Student: How does a nanobody grip a site where hydrophobic side chains and prolines lie among polar loop residues, calling for both close packing and hydrogen bonds? The target is ferrous iron transport protein A from Gammaproteobacteria.

Target sequence: MSSHVNVQIPLPLAPRNQKLQVVNVTGRTETVKKLSSMGIMPNTMVEILQSADGNLIIGVGNSRIAIASSLAQKIIVQPN

Starting nanobody: QVQLQESGGGLVQPGGSLRLSCAASGRIPGRNLMSWFRQAPGKEREFVAVASWGGTETFYADSVQGRFTVSRDDAKNTVYLQMNSLKPEDTAVYYCAILLFSGGRIRGYYWGQGTQVTVSA

Here is the predicted structure of the unmutated complex.
Amino acid sequence: MSSHVNVQIPLPLAPRNQKLQVVNVTGRTETVKKLSSMGIMPNTMVEILQSADGNLIIGVGNSRIAIASSLAQKIIVQPN
Amino acid sequence: QVQLQESGGGLVQPGGSLRLSCAASGRIPGRNLMSWFRQAPGKEREFVAVASWGGTETFYADSVQGRFTVSRDDAKNTVYLQMNSLKPEDTAVYYCAILLFSGGRIRGYYWGQGTQVTVSA
């Protein structure tokens, strides 16, 4: 078994309908707190369900939330 | 199956510029993301920048936004990182990575060996 670092990407570039693990949330403390209040924090599983014109609908646990792509790019994810 | 080779690192004074290159070889699907990461001593590897195939979507870490520009030459499967206004905190080993897609899903990823960038007076 080998250990290696997965390739991380900003959430808006992730494929739809694939569960991905949040690695980090970047930006100011206010941004981190806002995303954390939505359940988006390190080790959380997220999935893009829909995307259109700068907005994403993402699944976080059993919830679906809408988020602007500009905020979503602060969410760094990796393949499962 | 895919090999990545970074180049262009070196020693530079604060305020200076460097341009990194990373060439990918091997079997590379037409849909992929090429990214730059960096790792400073004693820190975890962190995302720096990413470019989609065709160069139509680019994203940057907040710490480098406005100073670094990522671009790519798809014919050569090569990604570039133009680093301007360099600061001592940009000192790190810079890694290239490629993320491969097949059937609309992430199918694999590969890392380069890294190139050292040192920003010091």
């Amino acid at each position: 078994m080998s250990s290696h670092v997965n390739v991380q990407i900003p959430l808006p570039l992730a494929p739809r309908n694939q569960k991905l693990q949040v690695v980090n949330v970047t930006g100011r403390t206010e941004t981190v707190k806002k995303l954390s209040s939505m359940g988006i924090m390190p080790n959380t599983m997220v999935e893009i369900l829909q995307s259109a014109d700068g907005n994403l609908i993402i699944g976080v646990g059993n919830s679906r939330i809408a988020i602007a792509s500009s905020l979503a790019q602060k969410i760094i994810v990796q393949p499962n | 199956q895919v090999q990545l080779q970074e180049s262009g690192g070196g020693l530079v004074q604060p305020g200076g510029s460097l341009r990194l290159s990373c060439a990918a070889s091997g079997r590379i699907p037409g849909r992929n993301l090429m990214s730059w990461f960096r790792q400073a001593p004693g820190k975890e590897r962190e995302f720096v920048a990413v470019a989609s195939w065709g160069g139509t979507e680019t994203f940057y870490a907040d710490s480098v936004q406005g100073r670094f520009t990522v671009s790519r030459d798809d014919a050569k499967n090569t990604v570039y990182l133009q680093m301007n206004s360099l600061k001592p905190e940009d000192t790190a080993v810079y890694y290239c990575a490629i993320l491969l897609f097949s059937g609309g899903r992430i199918r694999g990823y590969y890392w380069g060996q890294g190139t050292q960038v040192t920003v010091s007076a």

Tutor: Initially, the framework and CDR loops cover target V7, I9, P10 and L13, while CDR3 also reaches target N6, P15 and Q18. Numbering is sequential along each chain and follows no antibody scheme. Every structure here is modelled, and every effect comes from comparing predictions, with nothing measured.

Student: With that design as the baseline, what about L33G+G104Y+R105Q? In CDR1, L33 rests against target I9 and L13. In CDR3, G104 grazes target P15 and R105 meets target Q18.

Tutor: Predicted affinity decreases. No reliable binding pose emerges, so the new contacts are unknown, though removing the leucine may cost hydrophobic packing.

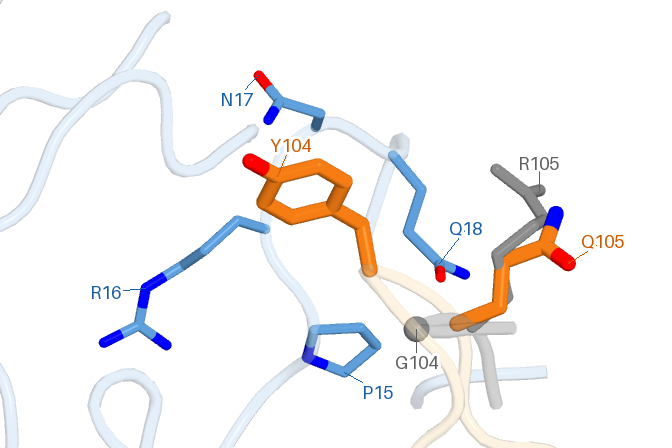
G104Y+R105Q near target P15, R16 and Q18, with old side chains gray, new ones orange and target residues blue. Each close-up shows one of several predicted models, with close polar atoms joined by dashes; a bond that most other predictions lack is treated as absent in the text.

Student: And A97V+Y109F, in CDR3? A97 touches target V7, while Y109 lies against target H4, N6 and V7 and hydrogen-bonds to N6.

Tutor: The pair is computed to be unfavorable, and its placement is uncertain. Phenylalanine lacks tyrosine's hydroxyl and valine needs more room than alanine, so either could matter.

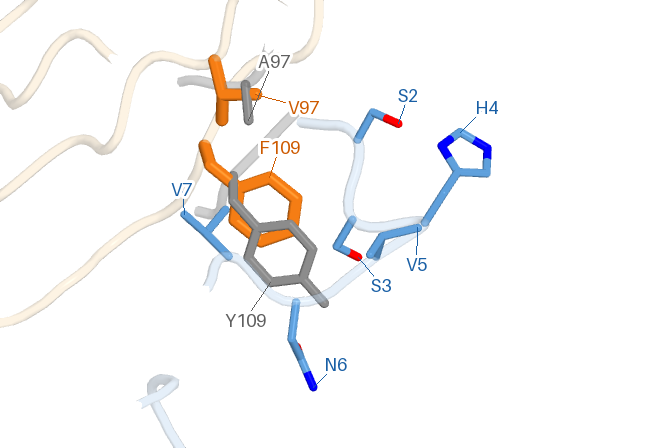
A97V+Y109F beside target S2 through V7.

Student: What does L33G+L99V+R105E do? L99, in CDR3, contacts target V7 and I9, L33 covers target I9 and L13, and R105 meets target Q18.

Tutor: It is expected to reduce affinity. There is no dependable pose, but shortening both leucines plausibly uncovers target I9.

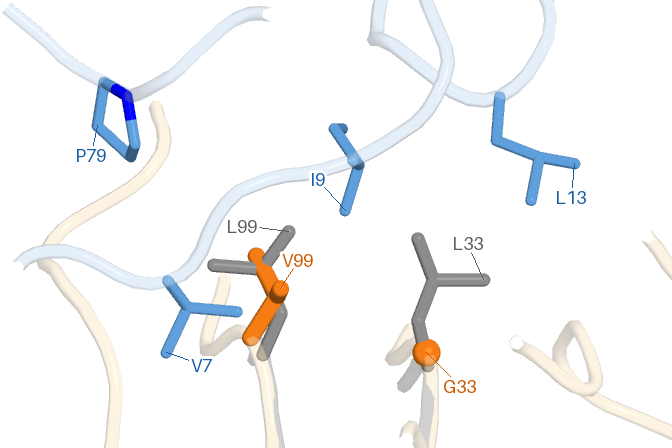
L33G+L99V, overlaid on the earlier design's pose, with target V7, I9 and L13.

Student: How about T58K+L100G+Y109V? T58 in CDR2 and L100 in CDR3 have no lasting contacts, whereas Y109 engages target H4, N6 and V7.

Tutor: Predicted affinity falls, with no settled pose. Losing the tyrosine could hurt, as could loosening CDR3 with glycine, but the edits cannot be separated.

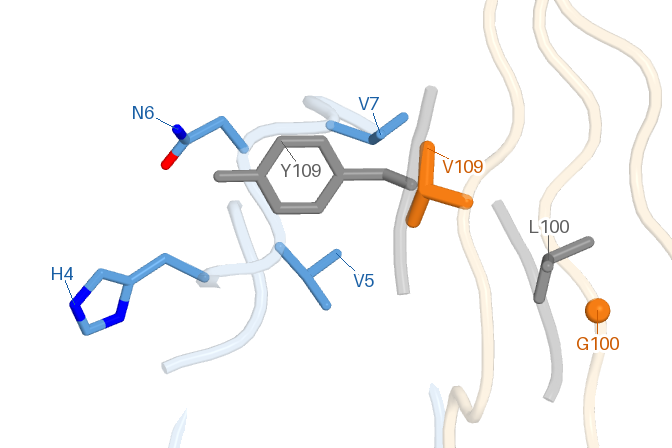
L100G+Y109V with target H4 through V7.

Student: What of F101Y+I106A+Y110H, all in CDR3? F101 touches target P15, and Y110 brushes target V7. I106 contacts target P15, Q18 and P79, with a backbone hydrogen bond to Q18.

Tutor: Predicted affinity is essentially unchanged, so the baseline stays. Y101 keeps target P15 and hydrogen-bonds to the target L13 backbone, A106 retains only target P79, and H110 has no stable contact. Binder A97 and W111 lose target V7, and Y109 loses its bond to target N6. The gain may offset the losses.

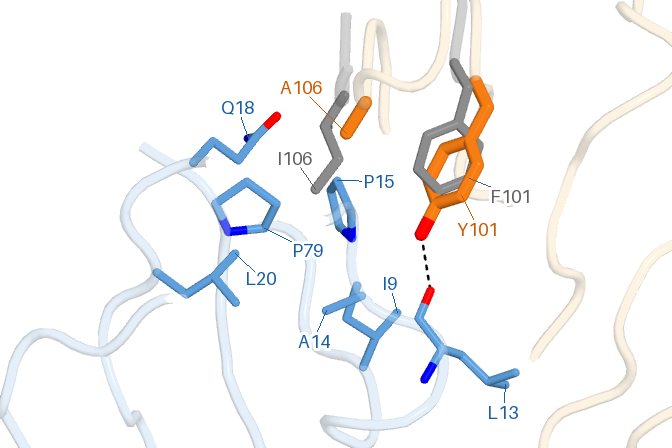
F101Y+I106A among target L13, P15, Q18 and P79.

Student: And L33R+Y109N? The leucine sits on target I9 and L13, the tyrosine on target H4, N6 and V7.

Tutor: This variant is computed to be unfavorable and cannot be placed reliably. A charged side chain probably suits the leucine's nonpolar neighbours poorly, though Y109N may contribute.

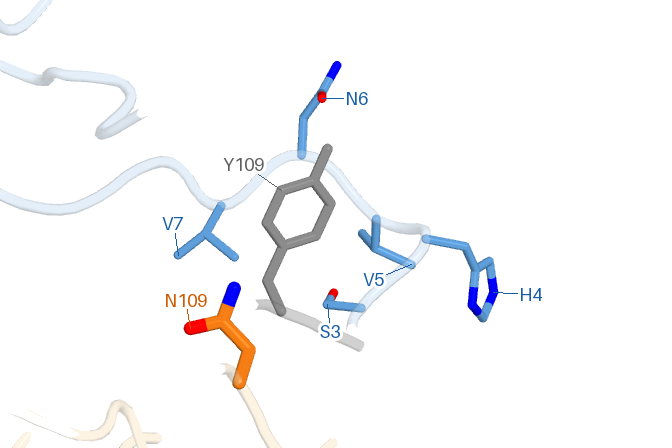
Y109N beside target S3 through V7.

Student: What happens with L33W+A97Y+L99I? Together, the old residues cover target V7, I9 and L13.

Tutor: Predicted affinity drops, and the binding geometry is unresolved. The bulky rings may crowd the interface, since hydrophobic side chains must also fit.

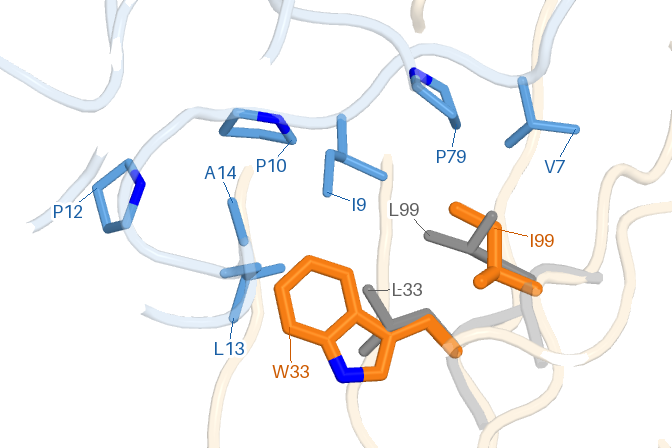
L33W+L99I, superimposed on the earlier design's pose, near target V7, I9 and L13.

Student: How does R105G+Y109F fare? R105 leans on target Q18, and Y109 hydrogen-bonds to target N6.

Tutor: It is expected to reduce affinity, without a trustworthy pose. Both variants containing Y109F fare worse, which hints that the hydroxyl helps, but neither isolates it.

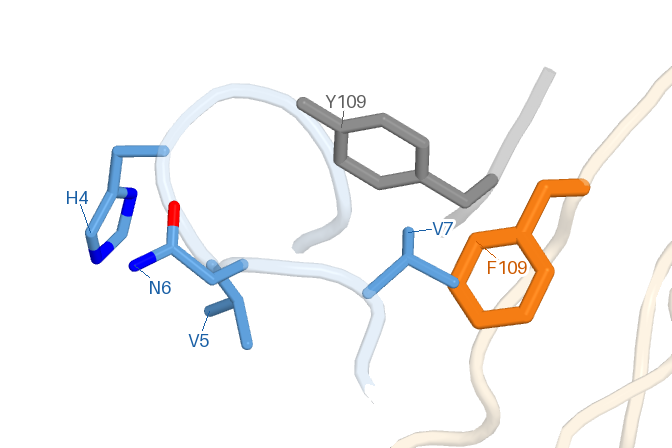
Y109F next to target H4 through V7.

Student: And L99G+G104L+Y110D? L99 contacts target V7 and I9, while G104 and Y110 only skim target P15 and V7, respectively.

Tutor: The combination is computed to be unfavorable. Its contacts cannot be read with confidence, but removing the L99 side chain is a plausible cost.

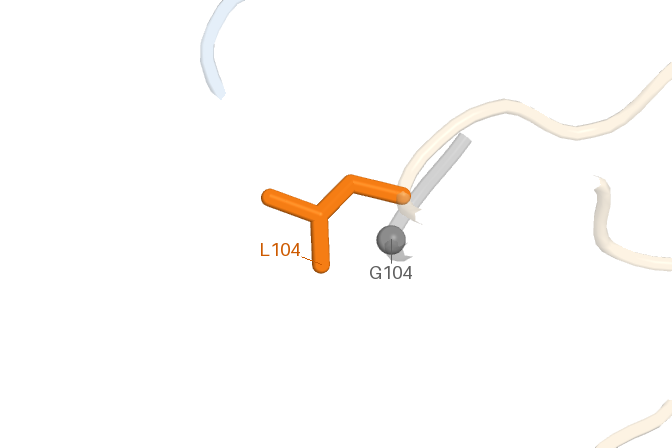
G104L, overlaid on the earlier design's pose, with no target residue near enough to draw.

Student: What about S52T+L99V? S52, in CDR2, has no consistent contact, and L99 sits against target V7 and I9.

Tutor: Predicted affinity decreases, and no clear pose results. Valine may be too short to fill the leucine's place, although S52T cannot be excluded.

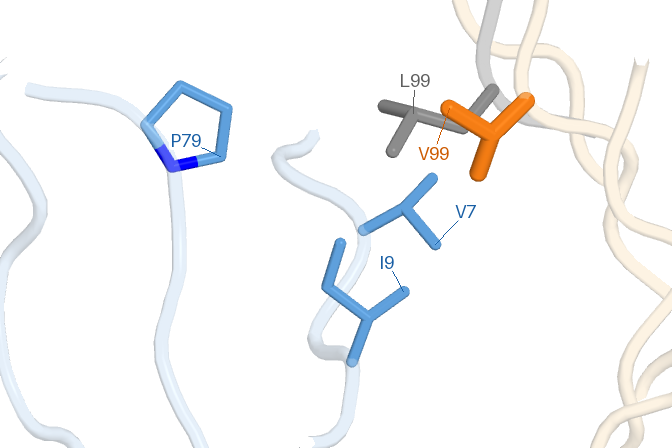
L99V with target V7, I9 and P79.

Student: And A97V+Y109W? Both old residues touch target V7, and Y109 also engages target H4 and N6.

Tutor: These edits are expected to reduce affinity. With the pose uncertain, crowding around target V7 is only a guess.

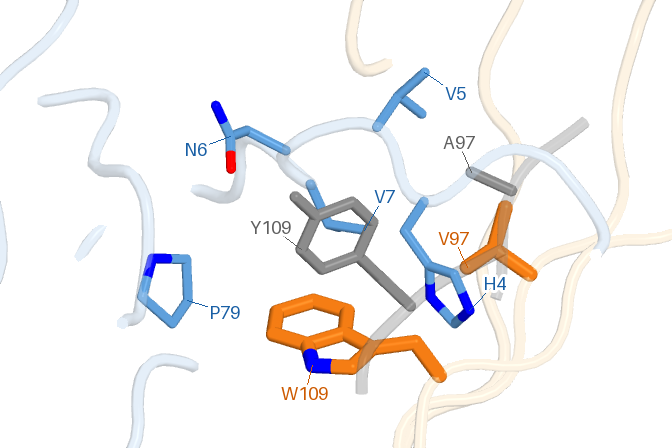
A97V+Y109W near target H4 through V7 and P79.

Student: What does G104N+Y109R do? G104 grazes target P15, and Y109 lies along target H4, N6 and V7.

Tutor: Predicted affinity increases greatly, and this becomes the baseline. N104 presses against target P15, hydrogen-bonds to the target R16 backbone and uses its own backbone to bond to target Q18. R109 keeps a bond to target N6 and adds bonds to the backbone of target P79 and N80, while binder R105 leaves target Q18. The new polar links probably anchor CDR3, though neither edit can take sole credit.

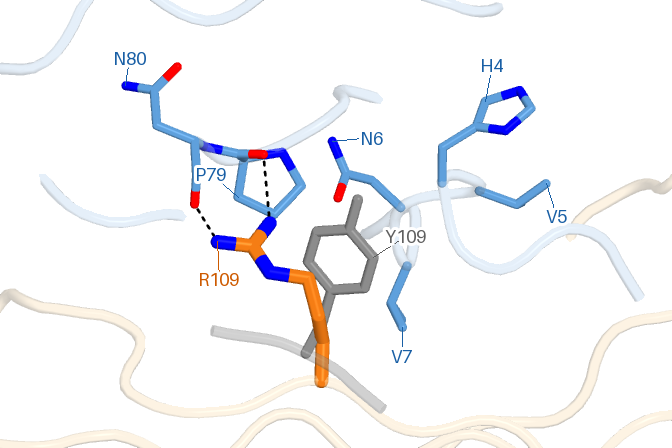
Y109R with target N6, V7, P79 and N80.

Student: From this baseline, what about R107S+G108R? Neither CDR3 residue touches the target consistently.

Tutor: It is computed to be strongly unfavorable. The new residues also make no lasting contact. However, R109 loses its bond to target N6 and gains target V7, N104 leaves target P15, and binder E57 leaves target L13. An altered loop shape may be disturbing the neighbours.

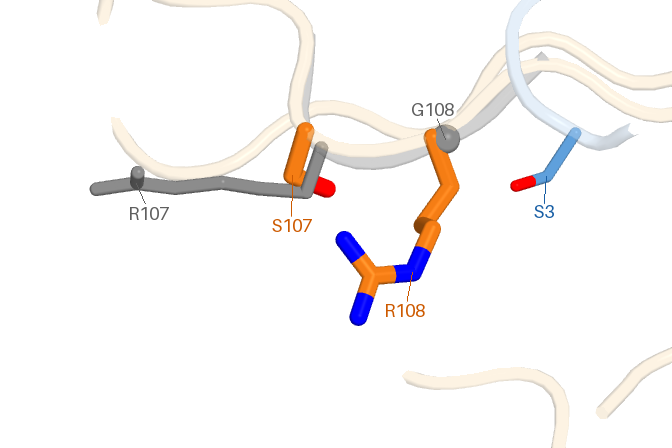
R107S+G108R with target S3.

Student: And L99I+G108R? L99 contacts target V7 and I9, while G108 has no regular partner.

Tutor: Predicted affinity goes down. I99 keeps only target V7, and R108 stays unengaged. R109 again trades its bond to target N6 for contact with V7, while binder E57 and A97 lose target L13 and V7, respectively. The recurring R109 shift suggests an indirect effect of G108R.

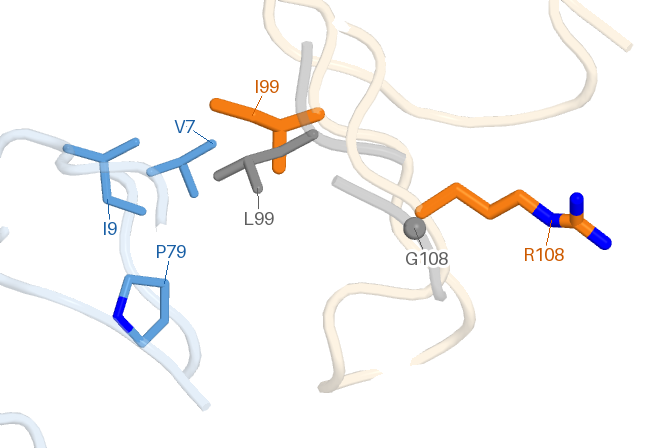
L99I+G108R with target V7, I9 and P79.

Student: What about L99I+N104G+G108R? Besides that same pair of edits, it removes the asparagine that engages target P15, R16 and Q18.

Tutor: This is expected to reduce affinity sharply. G104 merely brushes target P15 and Q18, I99 touches only target V7, and R108 remains free. Among other shifts, binder L33 loses target I9 and binder R45 gains a backbone bond to target Q8. Only N104G distinguishes this from the previous variant, so the larger drop argues that the asparagine's contacts matter.

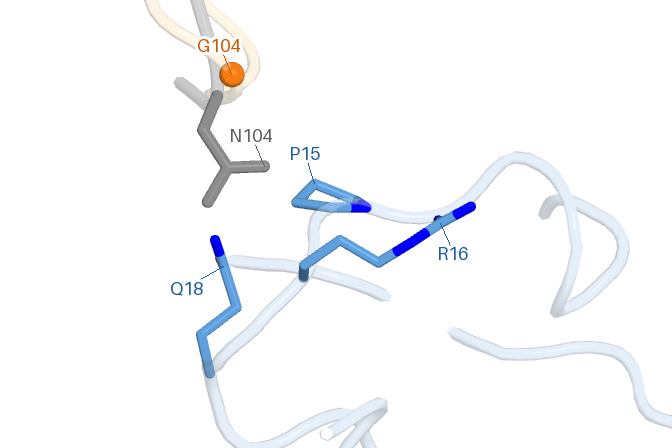
N104G beside target P15, R16 and Q18.

Student: And L99I+G108R+R109V? Here the same pair comes with replacement of the arginine that bonds to target N6, P79 and N80.

Tutor: It is expected to enhance affinity, and all three edits enter the baseline. V109 rests on target V7, I99 reaches target V7 and I9, and R108 still has no stable contact. Binder R45 gains a backbone bond to target Q8, while L33, E57 and A97 lose target I9, L13 and V7, respectively.

Because L99I+G108R alone is computed to be unfavorable, R109V makes the difference here. Perhaps compact valine fits this altered loop better than arginine. Context seems important, since valine also appears in T58K+L100G+Y109V, where predicted affinity falls.

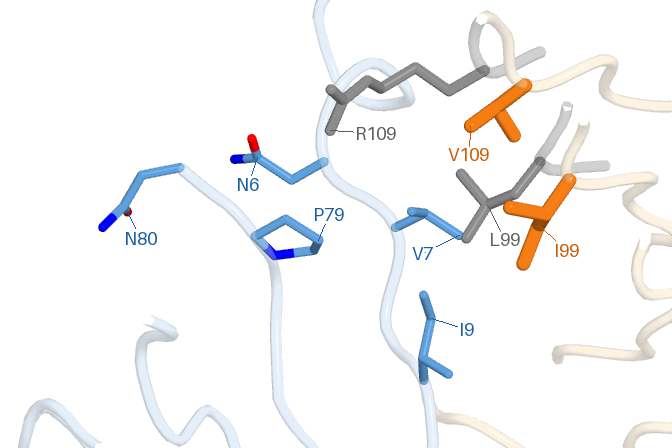
L99I+R109V among target N6, V7, I9, P79 and N80.

Student: How does S52Q+F59Y fare, in CDR2? S52 grazes target L13, and F59 nestles against target P10, P12, L13 and Q73.

Tutor: Predicted affinity decreases. Both positions keep the same partners, so the contacts do not explain the result.

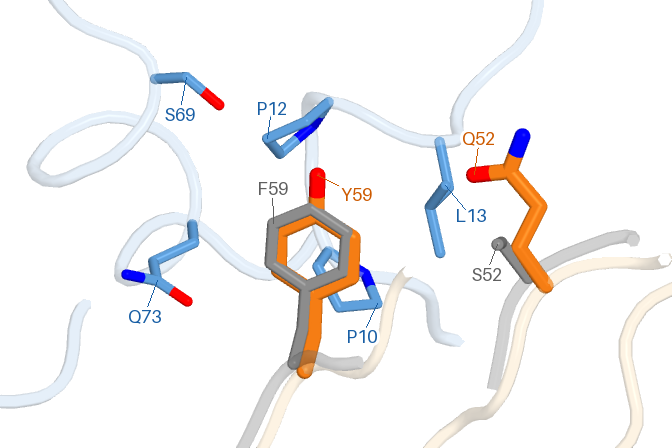
S52Q+F59Y near target P10, P12, L13 and Q73.

Student: And F59V+N104S+V109L? F59 covers target P10, P12, L13 and Q73, N104 engages target P15, R16 and Q18, and V109 touches target V7.

Tutor: The variant is computed to be highly unfavorable. V59 loses target P12 and L13, S104 touches only target R16 and loses the hydrogen bonds, and L109 keeps target V7. The shortened side chains at 59 and 104 are the likelier causes, though neither is isolated.

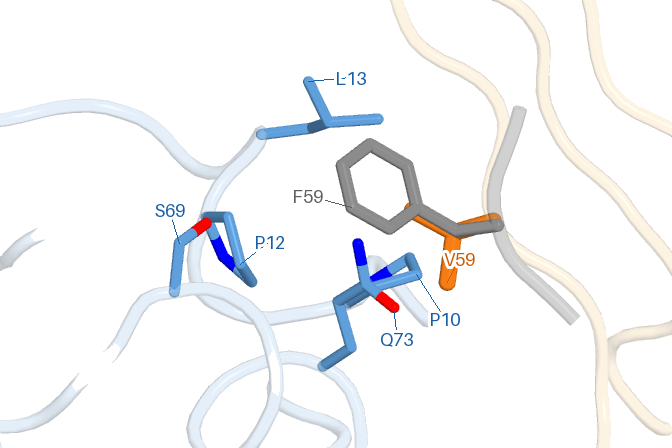
F59V with target P10, P12, L13 and Q73.

Student: Which design comes out best overall?

Tutor: The one carrying L99I+G104N+G108R+Y109V relative to the start. Its predicted affinity is far higher than the starting design's, and its modelled interface is moderately confident.

Final sequence: QVQLQESGGGLVQPGGSLRLSCAASGRIPGRNLMSWFRQAPGKEREFVAVASWGGTETFYADSVQGRFTVSRDDAKNTVYLQMNSLKPEDTAVYYCAIILFSGNRIRRVYWGQGTQVTVSA

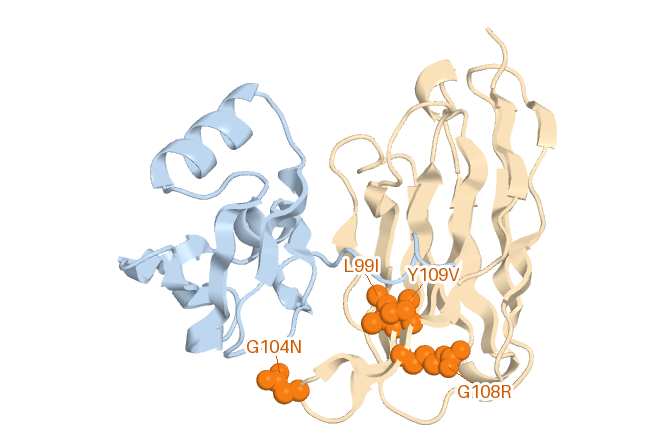
The whole final complex, with the target pale blue, the binder pale orange and side chains that differ from the start as orange spheres.

Student: So what does this target want from a binder?

Tutor: The predictions favor a fitted hydrophobic surface. Binder F37, I99 and V109 cover target V7, with I99 also reaching target I9. Binder L33, F47, V50 and F59 share the patch around target P10 and L13, while F101 and I106 meet target P15 and P79, respectively.

Around that surface they favor polar anchors, most clearly asparagine at binder 104, bonded to target Q18 and the R16 backbone. The framework adds backbone bonds from R45 and F47 to target Q8, and a salt bridge from D62 to target K74.

They discourage shrinking binder positions 33, 59, 99 or 104, enlarging 97, and putting charge or bulk at 33, although most of that evidence comes from combined edits. At binder 109 the preference appears to depend on the loop: arginine supplies hydrogen bonds alongside L99 and G108, whereas valine is favored alongside I99 and R108.